The target was an SH3 domain-containing protein from Acidocella aminolytica, and the binder was a 126-residue nanobody. All structures and effects on binding here came from computational prediction, and none was measured.

Target sequence: MVNCQVVADHDRSYEAPIFGTVGDVVKIVRREDDEPGWMWCEHSASGLAGWVPEAFLEREDEHSAATLRRNYSAMELTVVVGQSLMMFETVAGWTWCASAEGDAGWVPNHKLATS

Starting nanobody: QVQLQESGGGLVAAGGSLRLSCAASGNTLNIYIMGWYRQAPGKERELVASIISEDFTKYADSVKGRFTISRDNAKNTVYLAMASLKPEDTAVYYCAASEDPIFGWGAPTGKGVDYWGQGTQVTVSS

This is the structural model for those sequences.
């Protein structure tokens, strides 16, 4: 994990996006054409929907049903220029970050700068 | 595997102070988040405090201003300094550690915690 600073504002896209734990069943609805590596999924038990990295999905074949390979939340972090964040995992152009206020979520990589 | 060893619990009068410690041992390289949860009789386990680093801490509203979490990254040890203790703070306090930055940081009920200590009793008498 690495400290960074926000270099452009980001507003979260969804207030209640999909989240789940390893093994949860999801339905793959479509893939993101403009941002490769992301699938729009619907959580089978909760009905919550959102973008999930393809790398975090376990599929036996080309079925629309899949399971999460790991714990996941599609929550994005709302941040402002100059804010300090802790960076964790980067996938497909986004990084999971934590704020000093105790929040966490995805931030686009181009809005972050490391020192 | 990671082992968590707690110490510092006990009986204390209301208004008093205690300091809890928890040392992580084993394969600790990927422990991103450490923290403390508590469970009172008849209640769900709840977050007390969690820490990534000194600048990245989170507290339950009920303990803000009274409790302070700190972490020694070199020793993989987390501390909870508890002051102005109230009878309502009576609970078993569990050390927690997480390799999961997704839920370990935002999980009030311990979702995303990978490792738990055995717990240490804190009893605050009126």
């Amino acid at each position: 994990m690495v400290n960074c600073q926000v270099v452009a504002d980001h507003d979260r896209s969804y207030e209640a996006p999909i989240f789940g734990t390893v093994g949860d069943v999801v339905k793959i609805v479509r893939r993101e054409d403009d941002e490769p590596g992301w699938m729009w999924c619907e959580h089978s038990a909760s009905g919550l929907a959102g973008w999930v990295p393809e790398a975090f999905l376990e599929r036996e074949d080309e079925h629309s049903a899949a399971t999460l390979r790991r714990n996941y939340s599609a929550m994005e972090l709302t941040v402002v220029v100059g804010q300090s964040l802790m960076m964790f995992e980067t996938v497909a152009g986004w990084t999971w970050c934590a704020s000093a206020e105790g929040d966490a979520g995805w931030v686009p990589n181009h809005k972050l700068a490391t020192s | 595997q990671v082992q968590l060893q707690e110490s510092g619990g006990g009986l204390v009068a209301a208004g008093g102070s205690l300091r809890l410690s928890c040392a992580a041992s084993g394969n600790t390289l990927n422990i991103y988040i450490m923290g403390w949860y508590r469970q009172a009789p008849g209640k769900e386990r709840e977050l007390v405090a969690s820490i990534i680093s000194e600048d990245f801490t989170k507290y339950a509203d009920s303990v803000k201003g009274r409790f302070t979490i700190s972490r020694d990254n070199a020793k993989n040890t987390v501390y909870l300094a508890m002051a102005s203790l109230k009878p309502e703070d009576t609970a078993v306090y569990y050390c927690a550690a997480s390799e999961d930055p997704i839920f370990g940081w935002g999980a009030p009920t311990g979702k995303g915690v990978d490792y738990w200590g055995q717990g240490t009793q804190v009893t605050v008498s009126s």

Residues were numbered sequentially along each chain, not by an antibody scheme. The starting design engaged the target mainly through CDR2 and CDR3. In CDR2, F56 lay across target L85, M86, A98, S99 and A100, I52 met target M1, M86 and F88, and K58 rested against target G102. Y32 of CDR1 also reached target M1 and F88.

In CDR3, D100 hydrogen-bonded to target N71, while P101 sat against target F88 and W96 and made a backbone hydrogen bond to the latter. I102 contacted target Y72, S73 and W96, F103 covered target F19, G20 and N71, and W105 leaned on target A98 and G102.

## Mutant 1

F56L/I102Y lowered predicted affinity sharply relative to the start, and the complex could no longer be modelled with confidence. Leucine removed the ring that had spanned target L85, M86 and A98 to A100, while tyrosine added bulk beside target Y72, S73 and W96. Either change could have been responsible.

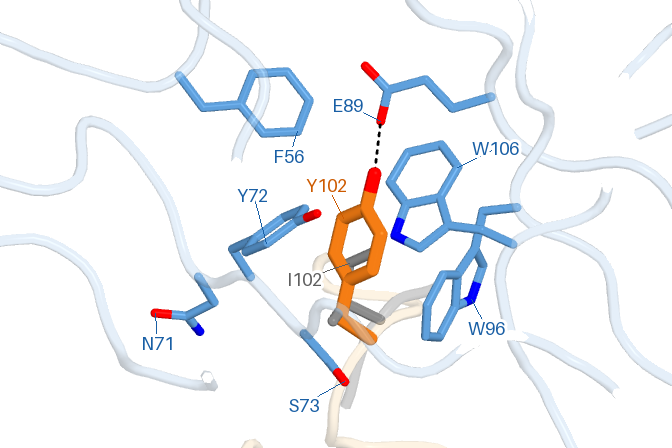
Binder change I102Y near target Y72, S73 and W96, with the old side chain in gray, the new one in orange and target residues in blue. Throughout, dashed lines are the polar contacts of just the one model drawn; a bond that most other predictions lack is treated as absent in the text.

## Mutant 2

F56M alone was strongly disfavored by the calculation, which found no reliable binding mode. Methionine is hydrophobic but flexible, and it lacks a flat face. The patch around target L85 and M86 therefore seemed to need the shape of the ring as well as its nonpolar character.

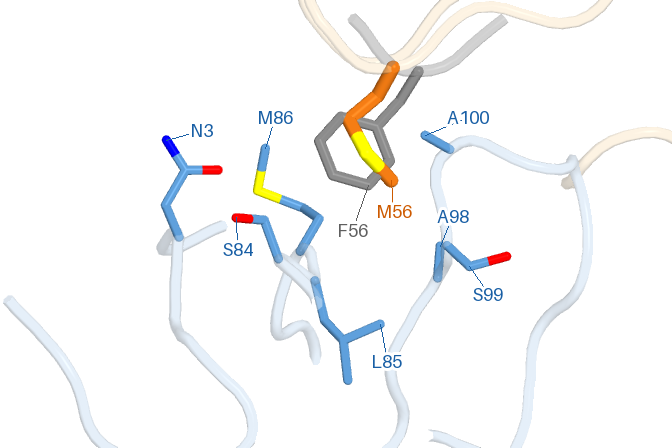
Binder change F56M with target L85, M86 and A98 to A100.

## Mutant 3

I102M/F103H, both in CDR3, was expected to be a weaker binder than the incumbent, and its placement was uncertain. A longer, unbranched side chain replaced the isoleucine beside target Y72 and W96, and a smaller, more polar ring replaced the phenylalanine at target F19. Poorer nonpolar contact was a plausible cause.

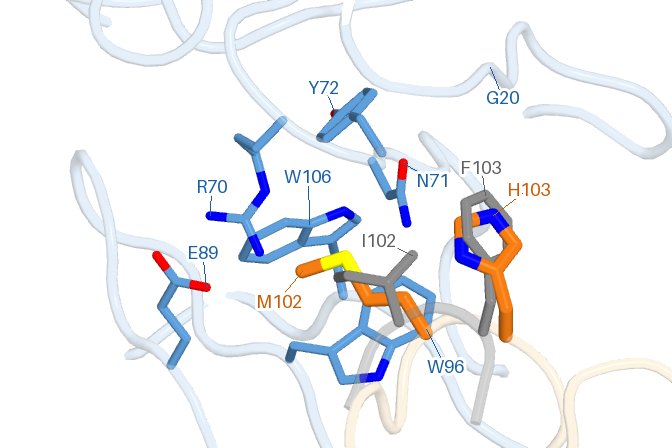
Binder changes I102M/F103H near target G20, N71, Y72 and W96.

## Mutant 4

D55F/K58L/W105Y was predicted to be highly deleterious and yielded no trustworthy complex. Binder D55 had only grazed target A100, whereas K58 and W105 had both contacted target G102. The mutant removed two charges from CDR2 and shrank a CDR3 ring at once, so the loss could not be assigned to one change.

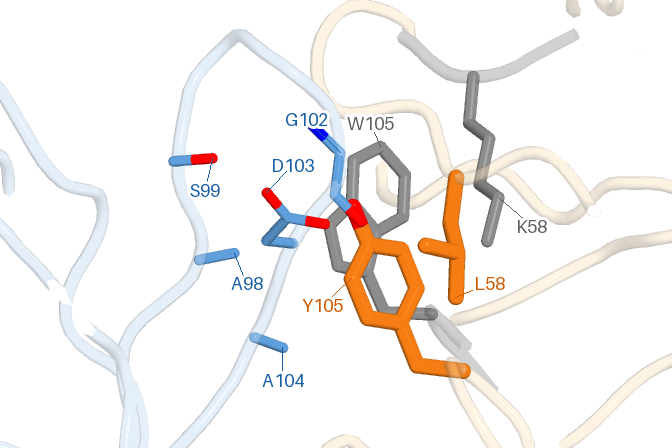
Binder changes W105Y and K58L near target A98, G102 and D103.

## Mutant 5

Y32R/S53R was inferior by the score, with no dependable pose. Binder Y32 had lain against target M1 and F88, and S53 had just brushed target M86. Two long, charged side chains were probably a poor match for this hydrophobic surface.

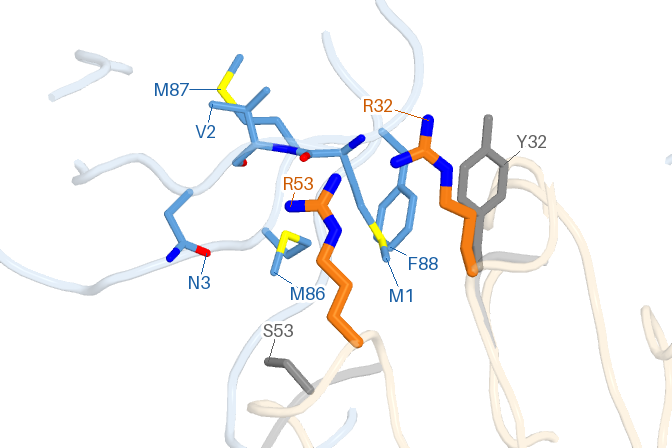
Binder changes Y32R/S53R laid onto the earlier design's pose, near target M1, M86 and F88.

## Mutant 6

With F56N, predicted affinity fell steeply and the docking became unreliable. A small polar amide could presumably not cover target L85 and M86 as the phenyl ring had. Together with F56M, this isolated binder position 56 as a sensitive site.

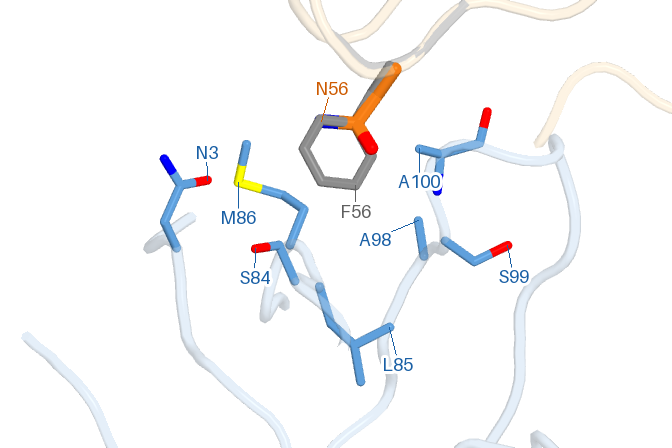
Binder change F56N laid onto the earlier design's pose, near target L85, M86 and A100.

## Mutant 7

Y32F/W105T/G112S was expected to be a much weaker binder and was not placed confidently. Binder position 32 kept a ring for target M1 and F88, and G112 had made no stable contact. Losing the large indole at target A98 and G102 seemed the likeliest cause, though it was not tested alone. The start remained the incumbent.

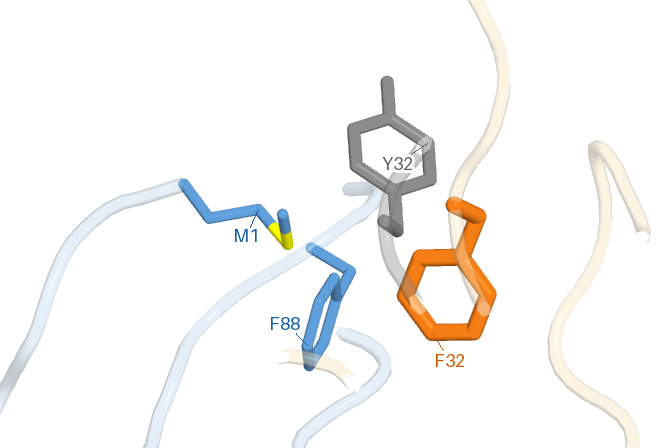
Binder change Y32F beside target M1 and F88.

## Mutant 8

T109N, in CDR3, was favored by the calculation and became the incumbent. Neither threonine nor asparagine touched the target consistently, so the contacts did not explain the gain. An effect on the loop's own conformation was possible.

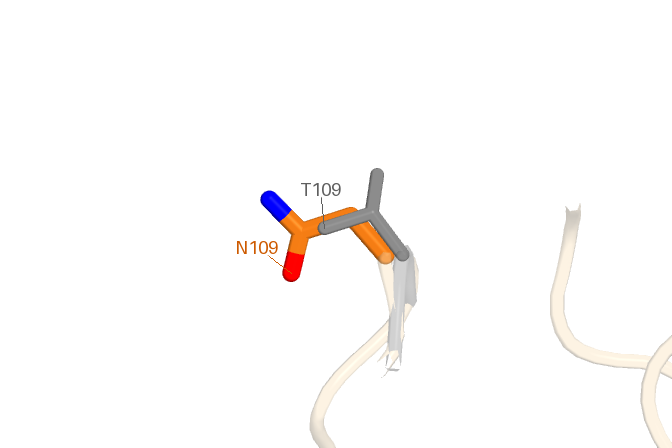
Binder change T109N, with the old binder laid onto the new pose and no target residue close enough to draw.

## Mutant 9

K58R/I102T raised predicted affinity and was carried forward. In the incumbent, binder K58 only skimmed target E101 and G102, but arginine settled against both, and its broad, positive guanidinium plausibly suited this acidic turn. The smaller T102 gave up target S73 and W96, kept Y72 and reached N71.

Neighbouring contacts shifted too. Binder F103 gained target Y72 and S73, W105 exchanged target A98 for A100, and D100 lost its hydrogen bond to target N71. The benefit could not be divided between the two changes.

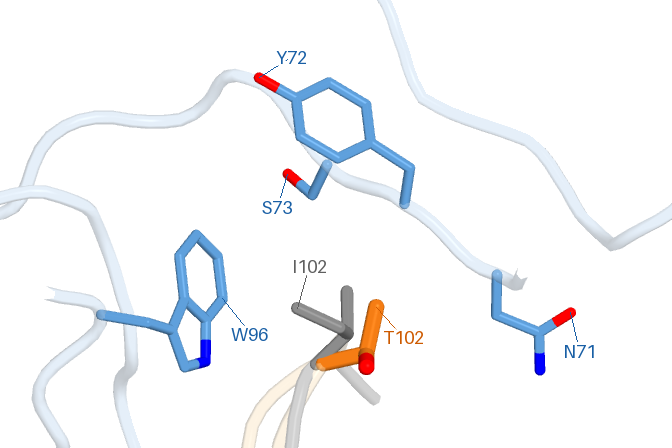
Binder change I102T with target N71, Y72, S73 and W96.

## Mutant 10

D55E, in CDR2, was predicted to be about neutral and was not kept. Both acids made only glancing contact with target N3, which suggested that a little extra length mattered little at this edge of the interface.

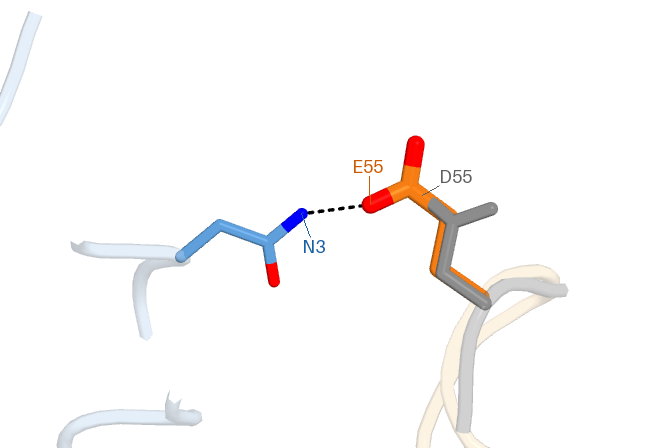
Binder change D55E beside target N3.

## Mutant 11

F56Y/D100E/F103H was heavily disfavored by the calculation, although it formed new polar contacts. Binder Y56 kept most of the phenylalanine's packing and hydrogen-bonded to target N3 and the backbone of S84, L85 and M86. Binder D100 had lacked a steady partner, whereas E100 formed a salt bridge with target R70, met F88 and W96, and bonded to the backbone of E89. That also put it near the like charge of target E89.

Meanwhile, binder H103 held only target F19, losing N71, Y72 and S73. Lost packing, charge repulsion or the cost of burying polar groups may have outweighed the added bonds.

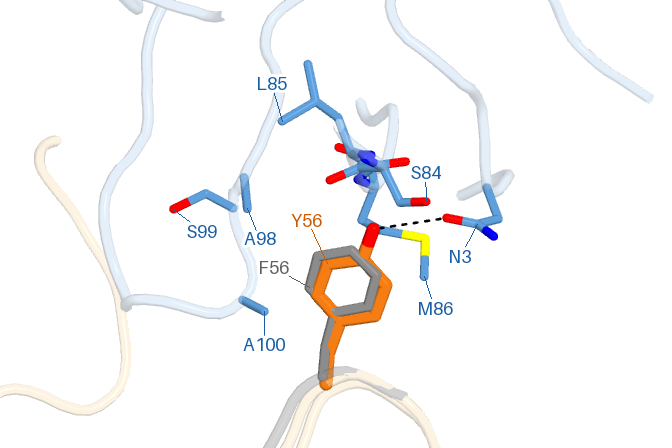
Binder change F56Y with target N3, S84, L85 and M86.

## Mutant 12

F103R caused a large fall in predicted affinity and left the binding mode unresolved. The phenyl ring had bridged target F19, N71, Y72 and S73. This single change suggested that the site preferred a nonpolar ring to a flexible cation, consistent with both mutants that carried histidine there.

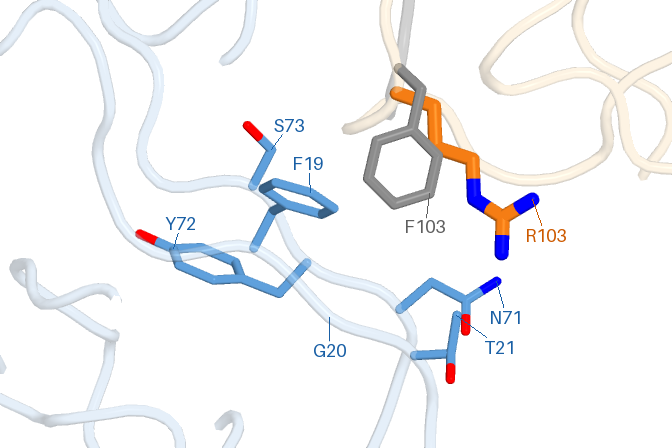
Binder change F103R near target F19, N71, Y72 and S73.

## Mutant 13

T28I/I52L/P101I was expected to be a stronger binder and replaced the incumbent. Binder position 28, in CDR1, had no steady contact before or after, and L52 met the same target M1, M86 and F88 as isoleucine had. Binder I101 kept target F88 and the backbone hydrogen bond to W96 but lost proline's packing against W96 and A104.

Elsewhere, binder D100 regained its hydrogen bond to target N71, and F103 lost target Y72. A subtly better fit or a relaxed CDR3 backbone might have helped, but the contacts gave no clear explanation.

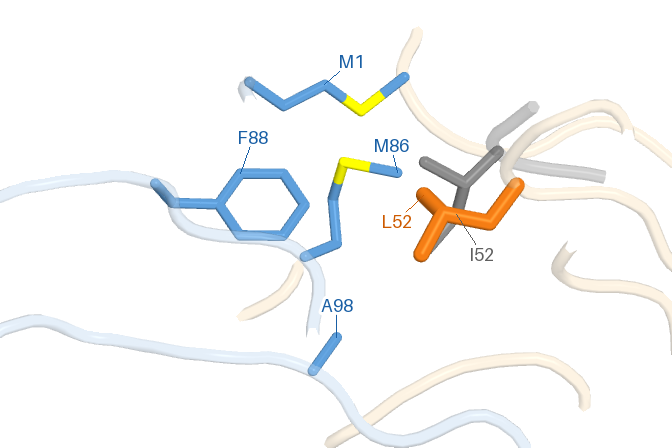
Binder change I52L with target M1, M86 and F88.

## Mutant 14

R58Y/D100E was far inferior by the score. Binder E100 preserved the hydrogen bond to target N71. In the incumbent, R58 hydrogen-bonded to the backbone of target E101 and lay against E101 and G102, whereas tyrosine retained only the packing with E101. Losing that bond and the positive charge was the more visible explanation, though the longer acid may have contributed.

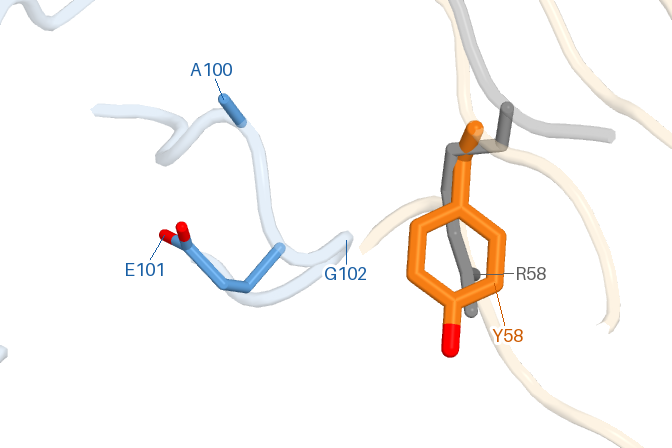
Binder change R58Y near target A100, E101 and G102.

## Mutant 15

L52M/R58F was predicted to be strongly deleterious. Binder M52 kept target M1, M86 and F88 and added A98, but F58, like tyrosine, lost target G102 and the bond to the E101 backbone. Binder F103 also gained target T21, and F56 lost target S84. The repeated pattern pointed to arginine at position 58, although neither aromatic replacement was tested alone.

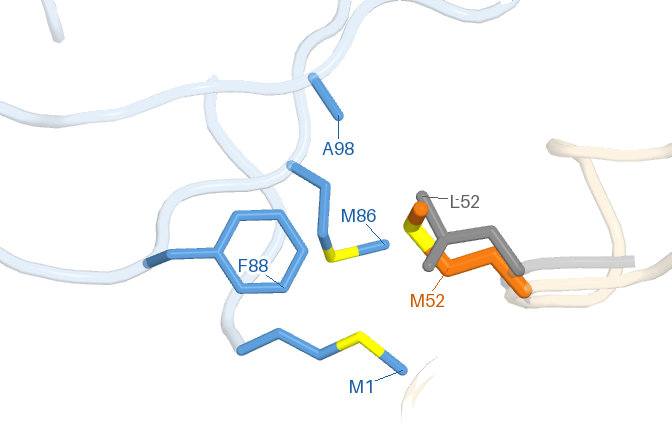
Binder change L52M with target M1, M86, F88 and A98.

## What the target wanted

The best design was mutant 13, carrying T28I/I52L/K58R/P101I/I102T/T109N. It had a confidently modelled interface and was expected to be a much stronger binder than the start.

Final sequence: QVQLQESGGGLVAAGGSLRLSCAASGNILNIYIMGWYRQAPGKERELVASILSEDFTRYADSVKGRFTISRDNAKNTVYLAMASLKPEDTAVYYCAASEDITFGWGAPNGKGVDYWGQGTQVTVSS

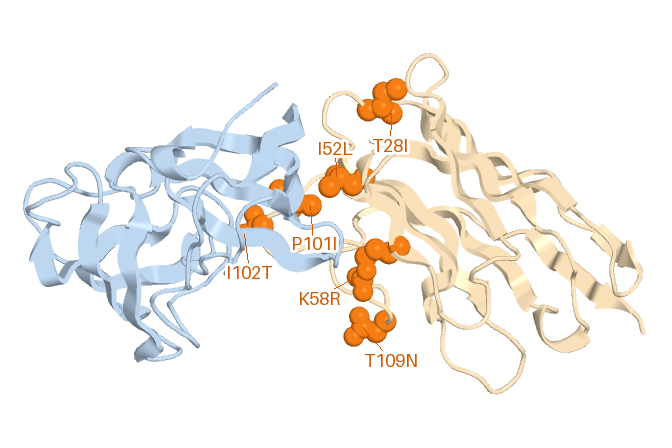
The final complex, with the target in pale blue, the binder in pale orange and side chains that differ from the start as orange spheres.

The predictions most clearly favored phenylalanine at two binder positions: 56, over target S84 to M86, S99 and A100, and 103, against target F19, N71 and S73. Evidence from combined changes supported arginine at binder position 58 and tryptophan at 105, both engaging the target turn from S99 to G102 through packing and backbone hydrogen bonds.

The hydrophobic target patch of M1, M86 and F88 was suited by binder Y32 and branched aliphatic residues at 52 and 101, the last also bonding through its backbone to target W96. Near target N71 and Y72, the best design used a short acid at binder position 100 and a compact threonine at 102.

The predictions argued against flexible or polar replacements for either phenylalanine and, less directly, against uncharged residues at binder position 58, a smaller residue at 105 and arginines facing the hydrophobic patch. Extra hydrogen bonds did not ensure higher predicted affinity when existing packing was lost.